# Learning a Protein Interface One Change at a Time

The target is CENP-V/GFA domain-containing protein from *Rhizobium*, and the binder is a small 68-residue protein.

Target sequence: MATRWTGGCLCGSCRYEFTGDTPHSGYCHCDMCKKATGGPFAVLVQARVEKLVWTDAAPAVYRSSPIATRGFCSTCGTPLYLQYDGDELIRVTAGSLDHPERIQPAGHYGVESRLAWADCGRRLPEEVSQERF

Starting binder sequence: GFAPNARAVYLQLRKDPEFRSFSDEDQAAIVMEVYVRQAAAHGQKIELTDDEAREIGQRVIERYRAQQ

Every structure and every outcome here was computed, not measured, so real experiments might show different binding effects.

## Trial 1: E52D + R63M

The binder's Glu52 and Arg63, both on helix 4, became aspartate and methionine. Provided E52D + R63M was present, the binder's hold on the target was predicted to loosen greatly, so the starting design stayed the reference. Glu52 had hydrogen-bonded to the target's Thr19 and formed a salt bridge with its Lys51. Arg63 had paired with Asp56 and hydrogen-bonded to the backbone of Gly12. The model found no dependable placement for the double variant. Methionine cannot replace arginine's charge, which may have contributed, but the two changes were not separated.

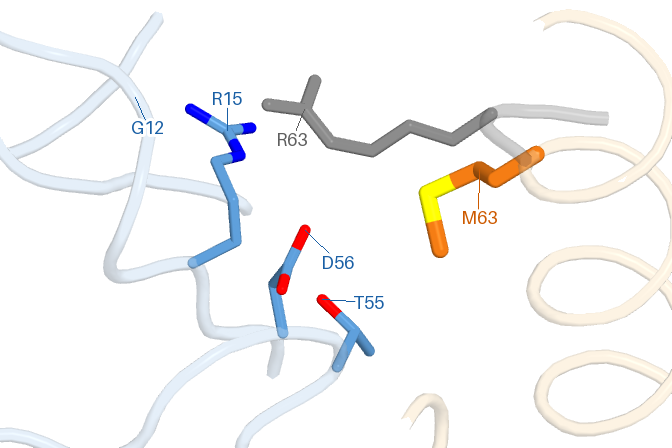
Close-up of R63M near target residues Gly12, Arg15, Thr55 and Asp56, with the old side chain gray, the new one orange and the target's residues blue. These views use one predicted model apiece and draw its polar contacts as dashes; some don't hold up in repeat predictions, and the text doesn't count them.

## Trial 2: E52I

Here Glu52 on helix 4 became isoleucine, with nothing else altered. Following E52I, the complex with the target was modelled as far less stable, and the reference was kept. Glutamate had served the target's Thr19 through a hydrogen bond and Lys51 through a salt bridge. Isoleucine has neither charge nor a polar group in its side chain, so it could offer neither interaction, a likely reason for the loss. No trustworthy pose emerged to show what replaced them.

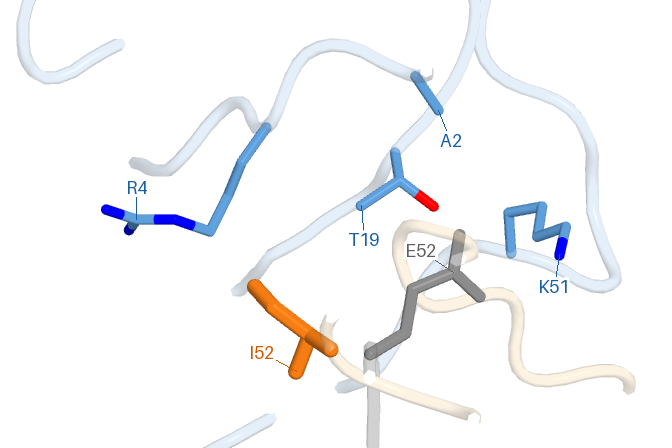
Close-up of E52I, laid onto the reference's pose, with target residues Arg4, Thr19 and Lys51 among those drawn.

## Trial 3: R59K

Arg59, also on helix 4, became lysine, keeping the positive charge. Should R59K be made, recognition of the target was expected to deteriorate, and the reference did not change. Arginine had formed a salt bridge with the target's Glu17 while lying against Arg4, despite the like charge there. Lysine still touched Arg4 but no longer engaged Glu17. The lost salt bridge probably mattered, suggesting that positive charge alone was not enough at this position.

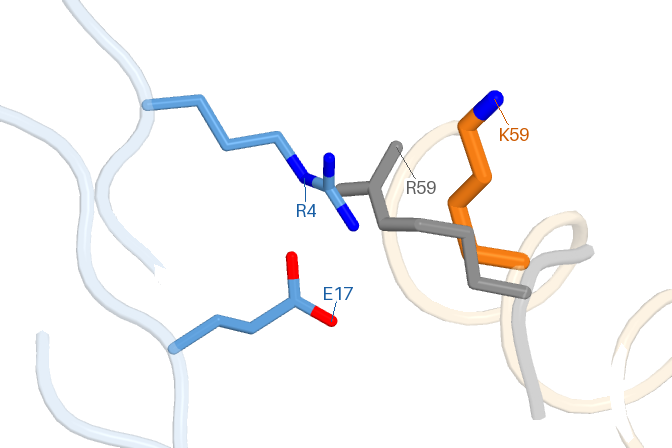
Close-up of R59K beside target residues Arg4 and Glu17.

## Trial 4: A3I + D51E

Ala3, in the loop before helix 1, became isoleucine, while Asp51 on helix 4 became glutamate. The A3I + D51E variant was predicted to gain affinity for the target, and it became the new reference. Ala3 had made only marginal contact with the target's Ala58; Ile3 reached Trp54, Ala58 and Pro59. Residue 51 had no steady target contact before or after. The larger hydrophobic side chain at position 3 is therefore the likelier source of the gain, though the pair was never split. Elsewhere, the binder's Ala6 gained contact with Thr55, while Glu52 lost some of its contact with Thr19.

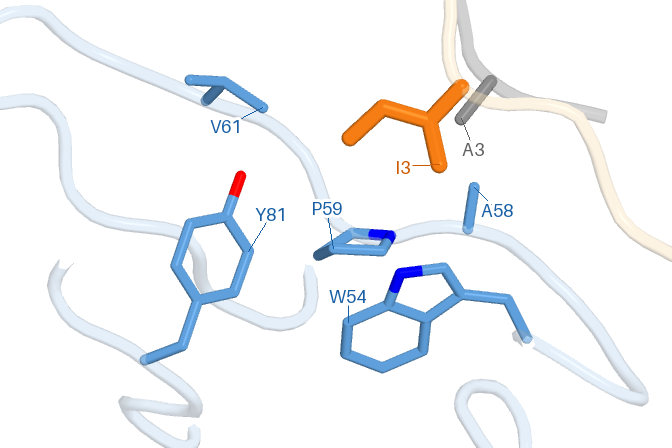
Close-up of A3I near target residues Trp54, Ala58, Pro59, Val61 and Tyr81.

## Trial 5: R63K

Arg63 on helix 4 became lysine, again one positive residue for another. Relative to the reference, R63K was predicted to bind better, and it was carried forward. Arginine had been paired with the target's Asp56 while pressed against Arg15, a residue of like charge. Lysine kept the Asp56 salt bridge but made less contact with Arg15. The neighboring Tyr64 on the binder also gained a hydrogen bond and contact with Asp56. Keeping the charge pair while adding tyrosine's contacts may account for the improvement.

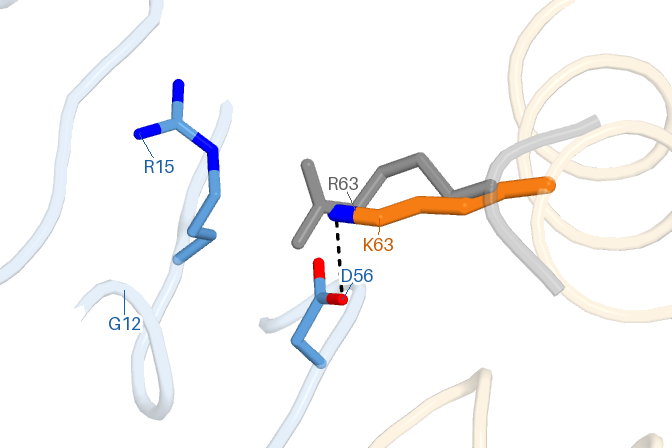
Close-up of R63K near target residues Gly12, Arg15 and Asp56.

## Trial 6: Y64K

Tyr64, near the end of helix 4, became lysine. The Y64K mutant was predicted to bind the target far less avidly than the reference, which stayed in place. Tyrosine had both hydrogen-bonded to the target's Asp56 and rested against it. Lysine could in principle attract that aspartate, but it lacks an aromatic ring, and its charge evidently did not compensate in the model. The variant had no reliable pose, so its actual contacts remain unknown.

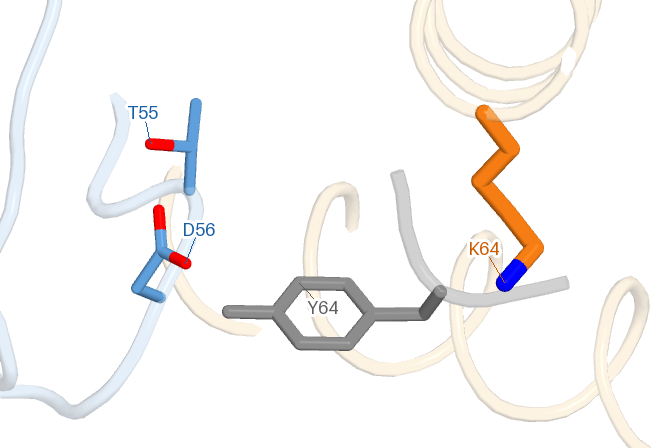
Close-up of Y64K, laid onto the reference's pose, near target residues Thr55 and Asp56.

## Trial 7: R7A

Arg7, at the start of helix 1, became alanine. Provided R7A was present, the binder's hold on the target was predicted to stay about the same, and the reference was retained. The arginine side chain had lain against the target's Asp56, a contact that alanine gave up. The hydrogen bond between the backbones of residue 7 and the target's Thr55 survived. That persistence may explain why the larger, charged side chain appeared dispensable.

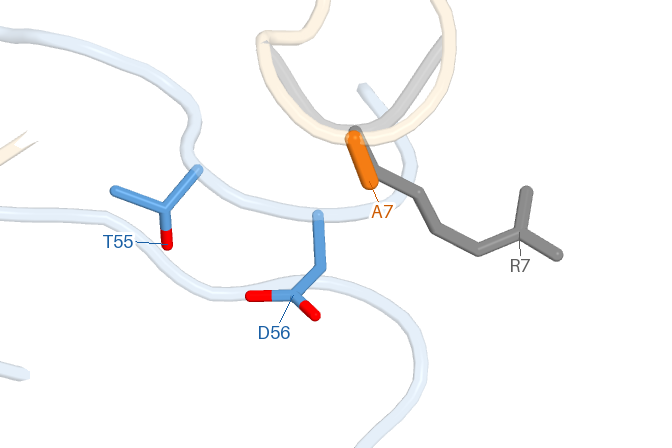
Close-up of R7A near target residues Thr55 and Asp56.

## Trial 8: P4Q

Pro4, in the loop leading into helix 1, became glutamine. Following P4Q, the complex with the target was predicted to be far less stable, and the reference was unchanged. Proline had made only slight contact with the target's Trp54 and Ala58, so lost contact at this residue hardly explains so large a fall. Proline is unusually rigid, and a more flexible replacement may have disturbed the loop. With no dependable pose for the variant, that remains a guess.

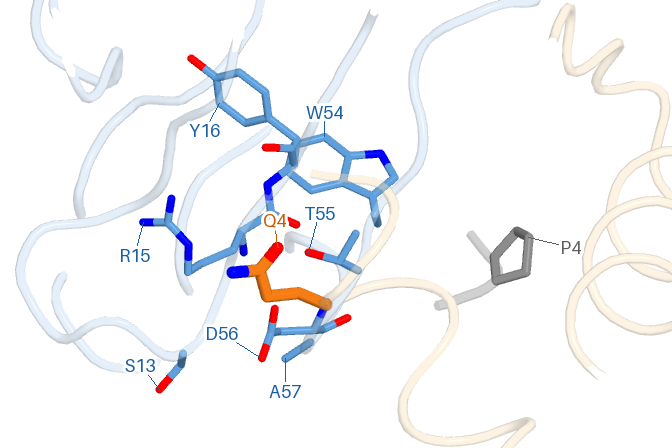
Close-up of P4Q, laid onto the reference's pose, with target residues Trp54, Thr55, Asp56 and Ala57 among those drawn.

## Trial 9: N5S

Asn5, in the same loop, became serine. Should N5S be made, recognition of the target was expected to improve, and this variant became the new reference. Asparagine had rested against the target's Trp54, Asp56 and Ala57. Serine exchanged those contacts for a hydrogen bond from its side chain to the backbone of Asp56. Meanwhile, the binder's Ile3 gained contact with Tyr81. The small polar side chain may have suited this spot by making a specific bond with little bulk.

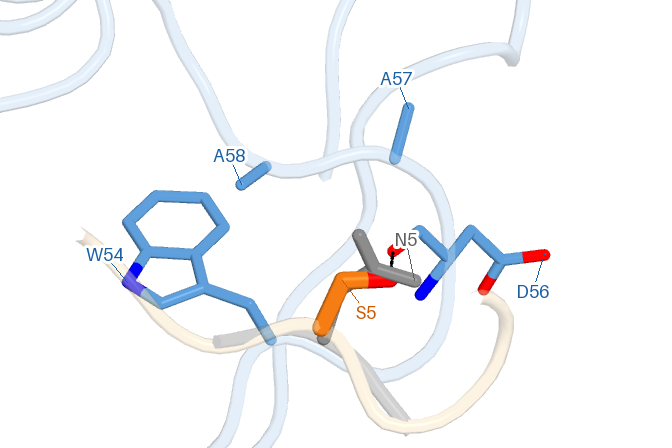
Close-up of N5S near target residues Trp54, Asp56, Ala57 and Ala58.

## Trial 10: I3L

Ile3, in the loop before helix 1, became leucine, a hydrophobic residue of the same size but different shape. The I3L variant was predicted to lose much of its affinity for the target, so the reference stayed. Leucine still met the target's Trp54, Pro59, Val61 and Tyr81, and residue 3 gained a backbone-to-backbone hydrogen bond with Pro59. Its contact with Ala58 was lost, though the binder's Phe2 now touched that residue and Pro59. Gly1 gained a backbone bond to Val61, and Ala6 lost contact with Thr55. These mixed shifts do not explain the size of the decline.

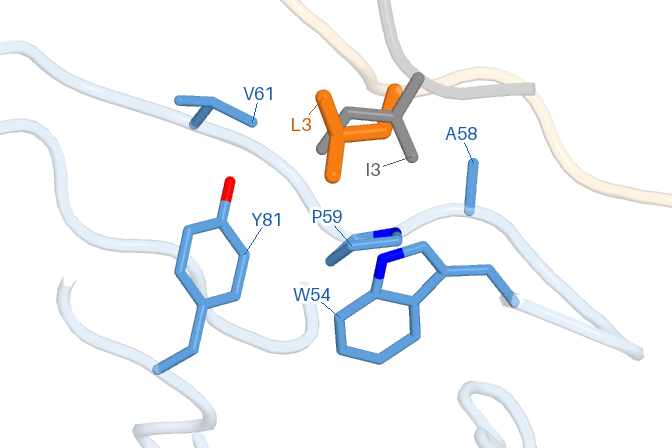
Close-up of I3L near target residues Trp54, Ala58, Pro59, Val61 and Tyr81.

## Trial 11: Y35K + R59K

Tyr35 on helix 3 and Arg59 on helix 4 both became lysine. Relative to the reference, Y35K + R59K was predicted to bind far worse, and neither change was kept. Tyr35 had touched the target's Val53 and hydrogen-bonded to the backbone of Trp54; Arg59 had held its salt bridge with Glu17. Replacing an aromatic side chain with a charged one beside Val53 may have hurt, but R59K had already looked unfavorable alone. Without a reliable pose or a separate test of Y35K, the blame cannot be divided.

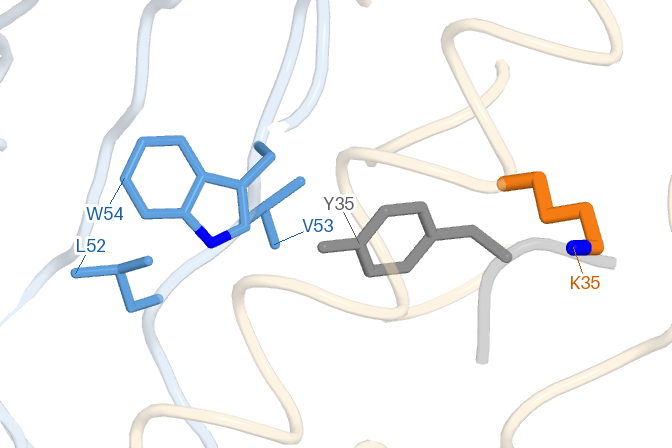
Close-up of Y35K, laid onto the reference's pose, near target residues Leu52, Val53 and Trp54.

## Trial 12: R59Q

Arg59 on helix 4 became glutamine, which is polar but uncharged. The R59Q mutant was predicted to bind the target far less avidly than the reference, and it was set aside. Arginine's salt bridge with the target's Glu17 disappeared. Glutamine formed a hydrogen bond with Arg4 instead, and the binder's Glu52 regained contact with Thr19, but Val60 lost its contact with Thr55. Losing the positive charge opposite Glu17 is a plausible cause, and the new hydrogen bond apparently did not make up for it.

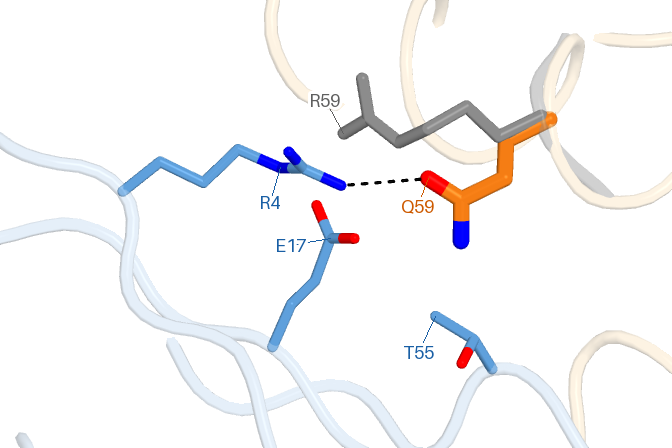
Close-up of R59Q near target residues Arg4, Glu17 and Thr55.

## Trial 13: A6N

Ala6, at the start of helix 1, became asparagine. Provided A6N was present, the binder's hold on the target was predicted to loosen greatly, leaving the reference in place. Residue 6 kept both its backbone-to-backbone hydrogen bond with the target's Trp54 and its contact with Thr55. Farther away, the binder's Met32 lost contact with Val53, while Leu48 gained contact with Lys51. Asparagine is larger and more polar than alanine, which may not suit this position, but the contacts alone do not account for so steep a drop.

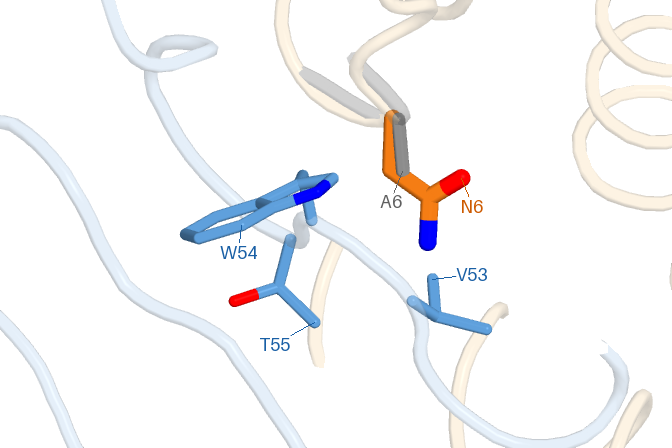
Close-up of A6N near target residues Val53, Trp54 and Thr55.

## Trial 14: E47G + E52Q

Glu47, in the loop before helix 4, became glycine, and Glu52 on that helix became glutamine. Following E47G + E52Q, the complex with the target was modelled as far less stable, and the reference was kept. Gly47 retained its backbone hydrogen bonds to the target's Glu50 and Lys51 but lost side-chain contact with Glu50. Gln52 lost both the hydrogen bond to Thr19 and the salt bridge with Lys51. The binder's Ile46 also lost contact with Glu50. Removing residue 52's negative charge probably contributed, though the pair does not isolate its effect.

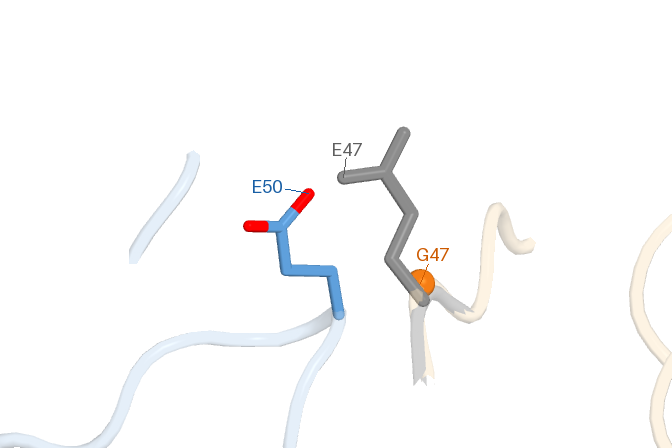
Close-up of E47G near target residue Glu50.

## Trial 15: I46N

Ile46, in the loop before helix 4, became asparagine. Should I46N be made, recognition of the target was expected to deteriorate sharply, and the reference was not replaced. Isoleucine had rested against the target's Glu50. Asparagine is polar and less bulky, so it may have been a poor substitute for that hydrophobic side chain. The model gave no trustworthy pose, leaving the new contacts unresolved.

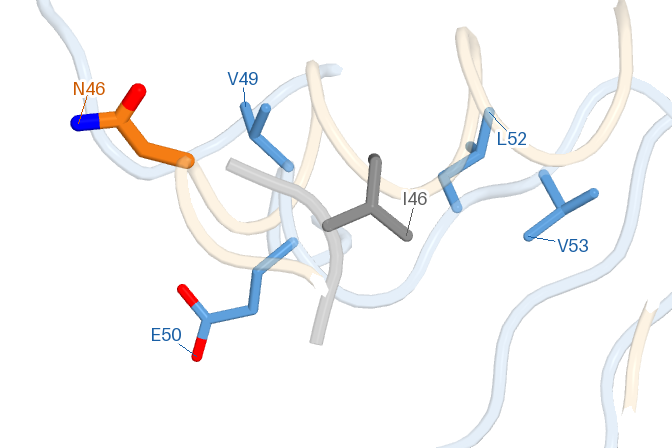
Close-up of I46N, laid onto the reference's pose, near target residues Val49, Glu50, Leu52 and Val53.

## Trial 16: E47A

Glu47, in the same loop, became alanine, this time without another change. The E47A variant was predicted to keep roughly the affinity of the reference, which remained the design to beat. Residue 47 preserved its backbone hydrogen bonds to the target's Glu50 and Lys51, along with its contact with Glu50. Alanine removed a negative charge that had sat near Glu50's own, yet no clear benefit appeared. The surviving backbone bonds may be what matters most here.

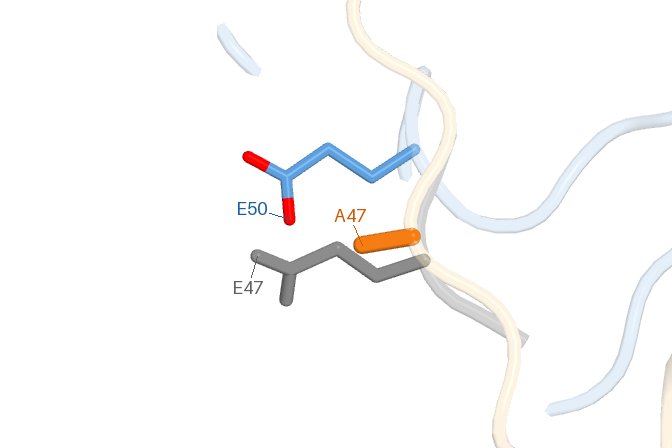
Close-up of E47A near target residue Glu50.

## Trial 17: R7E

Arg7, at the start of helix 1, became glutamate, reversing its charge. Relative to the reference, R7E was predicted to bind worse, and it was not adopted. The backbone hydrogen bond with the target's Thr55 remained, but a negative side chain now lay against the negatively charged Asp56. The binder's Tyr64 also lost its hydrogen bond and contact with Asp56. Repulsion between like charges is a reasonable explanation, especially since alanine at this position had appeared neutral.

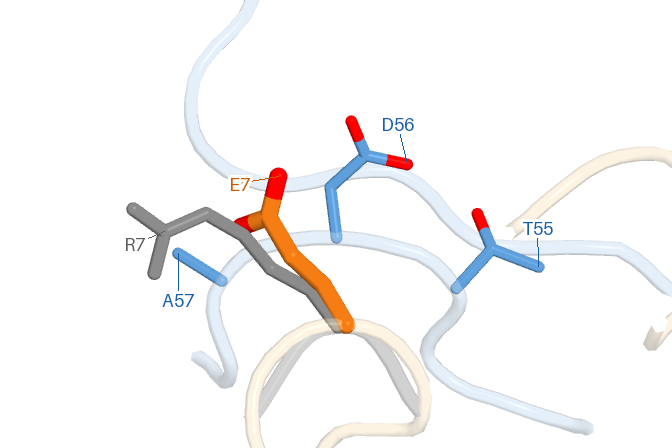
Close-up of R7E near target residues Thr55, Asp56 and Ala57.

## Trial 18: P4L

Pro4, in the loop before helix 1, became leucine. The P4L mutant was predicted to bind the target far less avidly than the reference, which was therefore retained. Leucine made only slight contact with the target's Trp54. Nearby, the binder's Ser5 gained contact with Trp54, while Ala6 lost contact with Thr55. These modest shifts do not fully explain the result. As with glutamine, the loss of proline's rigidity may have played a part.

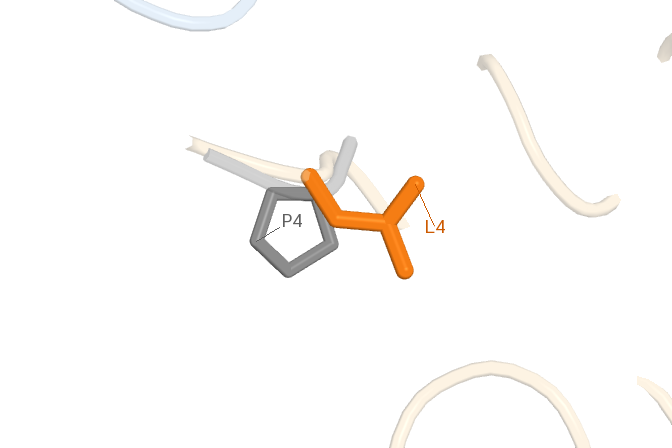
Close-up of P4L, with no target residue close enough to be drawn.

## The best design

The overall best was the reference set by N5S, which combined A3I, D51E, R63K and N5S. It was predicted to bind far better than the starting design, with a confidently modelled interface.

Final binder sequence: GFIPSARAVYLQLRKDPEFRSFSDEDQAAIVMEVYVRQAAAHGQKIELTDEEAREIGQRVIEKYRAQQ

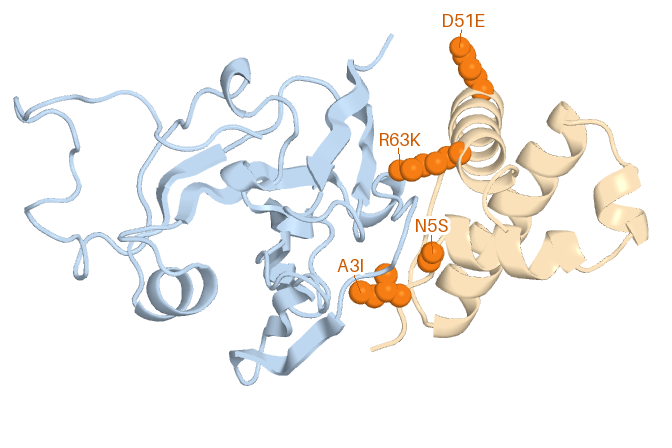
The whole final complex, with the target pale blue, the binder pale orange and the side chains that differ from the start shown as orange spheres.

## What this target wants from a binder

The predictions favor a hydrophobic side chain at binder position 3, facing the target's Trp54, Ala58, Pro59, Val61 and Tyr81. Isoleucine looked much better than leucine, so shape seems to matter as well as hydrophobicity. Next to it, they favor keeping Pro4, a small polar serine at position 5 and a small alanine at position 6.

Charge matters most along helix 4. Arginine at position 59 suits the target's Glu17, and neither lysine nor glutamine kept that salt bridge. Lysine at position 63 pairs well with Asp56, while Tyr64 adds a hydrogen bond and contact with the same residue. Glutamate at position 52 answers Thr19 and Lys51. Isoleucine there looked very poor, and aspartate and glutamine appeared only in unfavorable pairs, so their own effects are less certain.

Ile46 is worth keeping hydrophobic. Positions 7 and 47 seem to contribute mainly through their backbones and tolerated alanine, but a negative charge at position 7 is best avoided near Asp56. Tyr35 contacts Val53 and Trp54 and is a sensible residue to keep, although its replacement was tested only alongside R59K. Met32, Leu48, Ile56 and Val60 supply further hydrophobic contacts, mostly around Val53 and Thr55, but were never changed, so their importance remains open.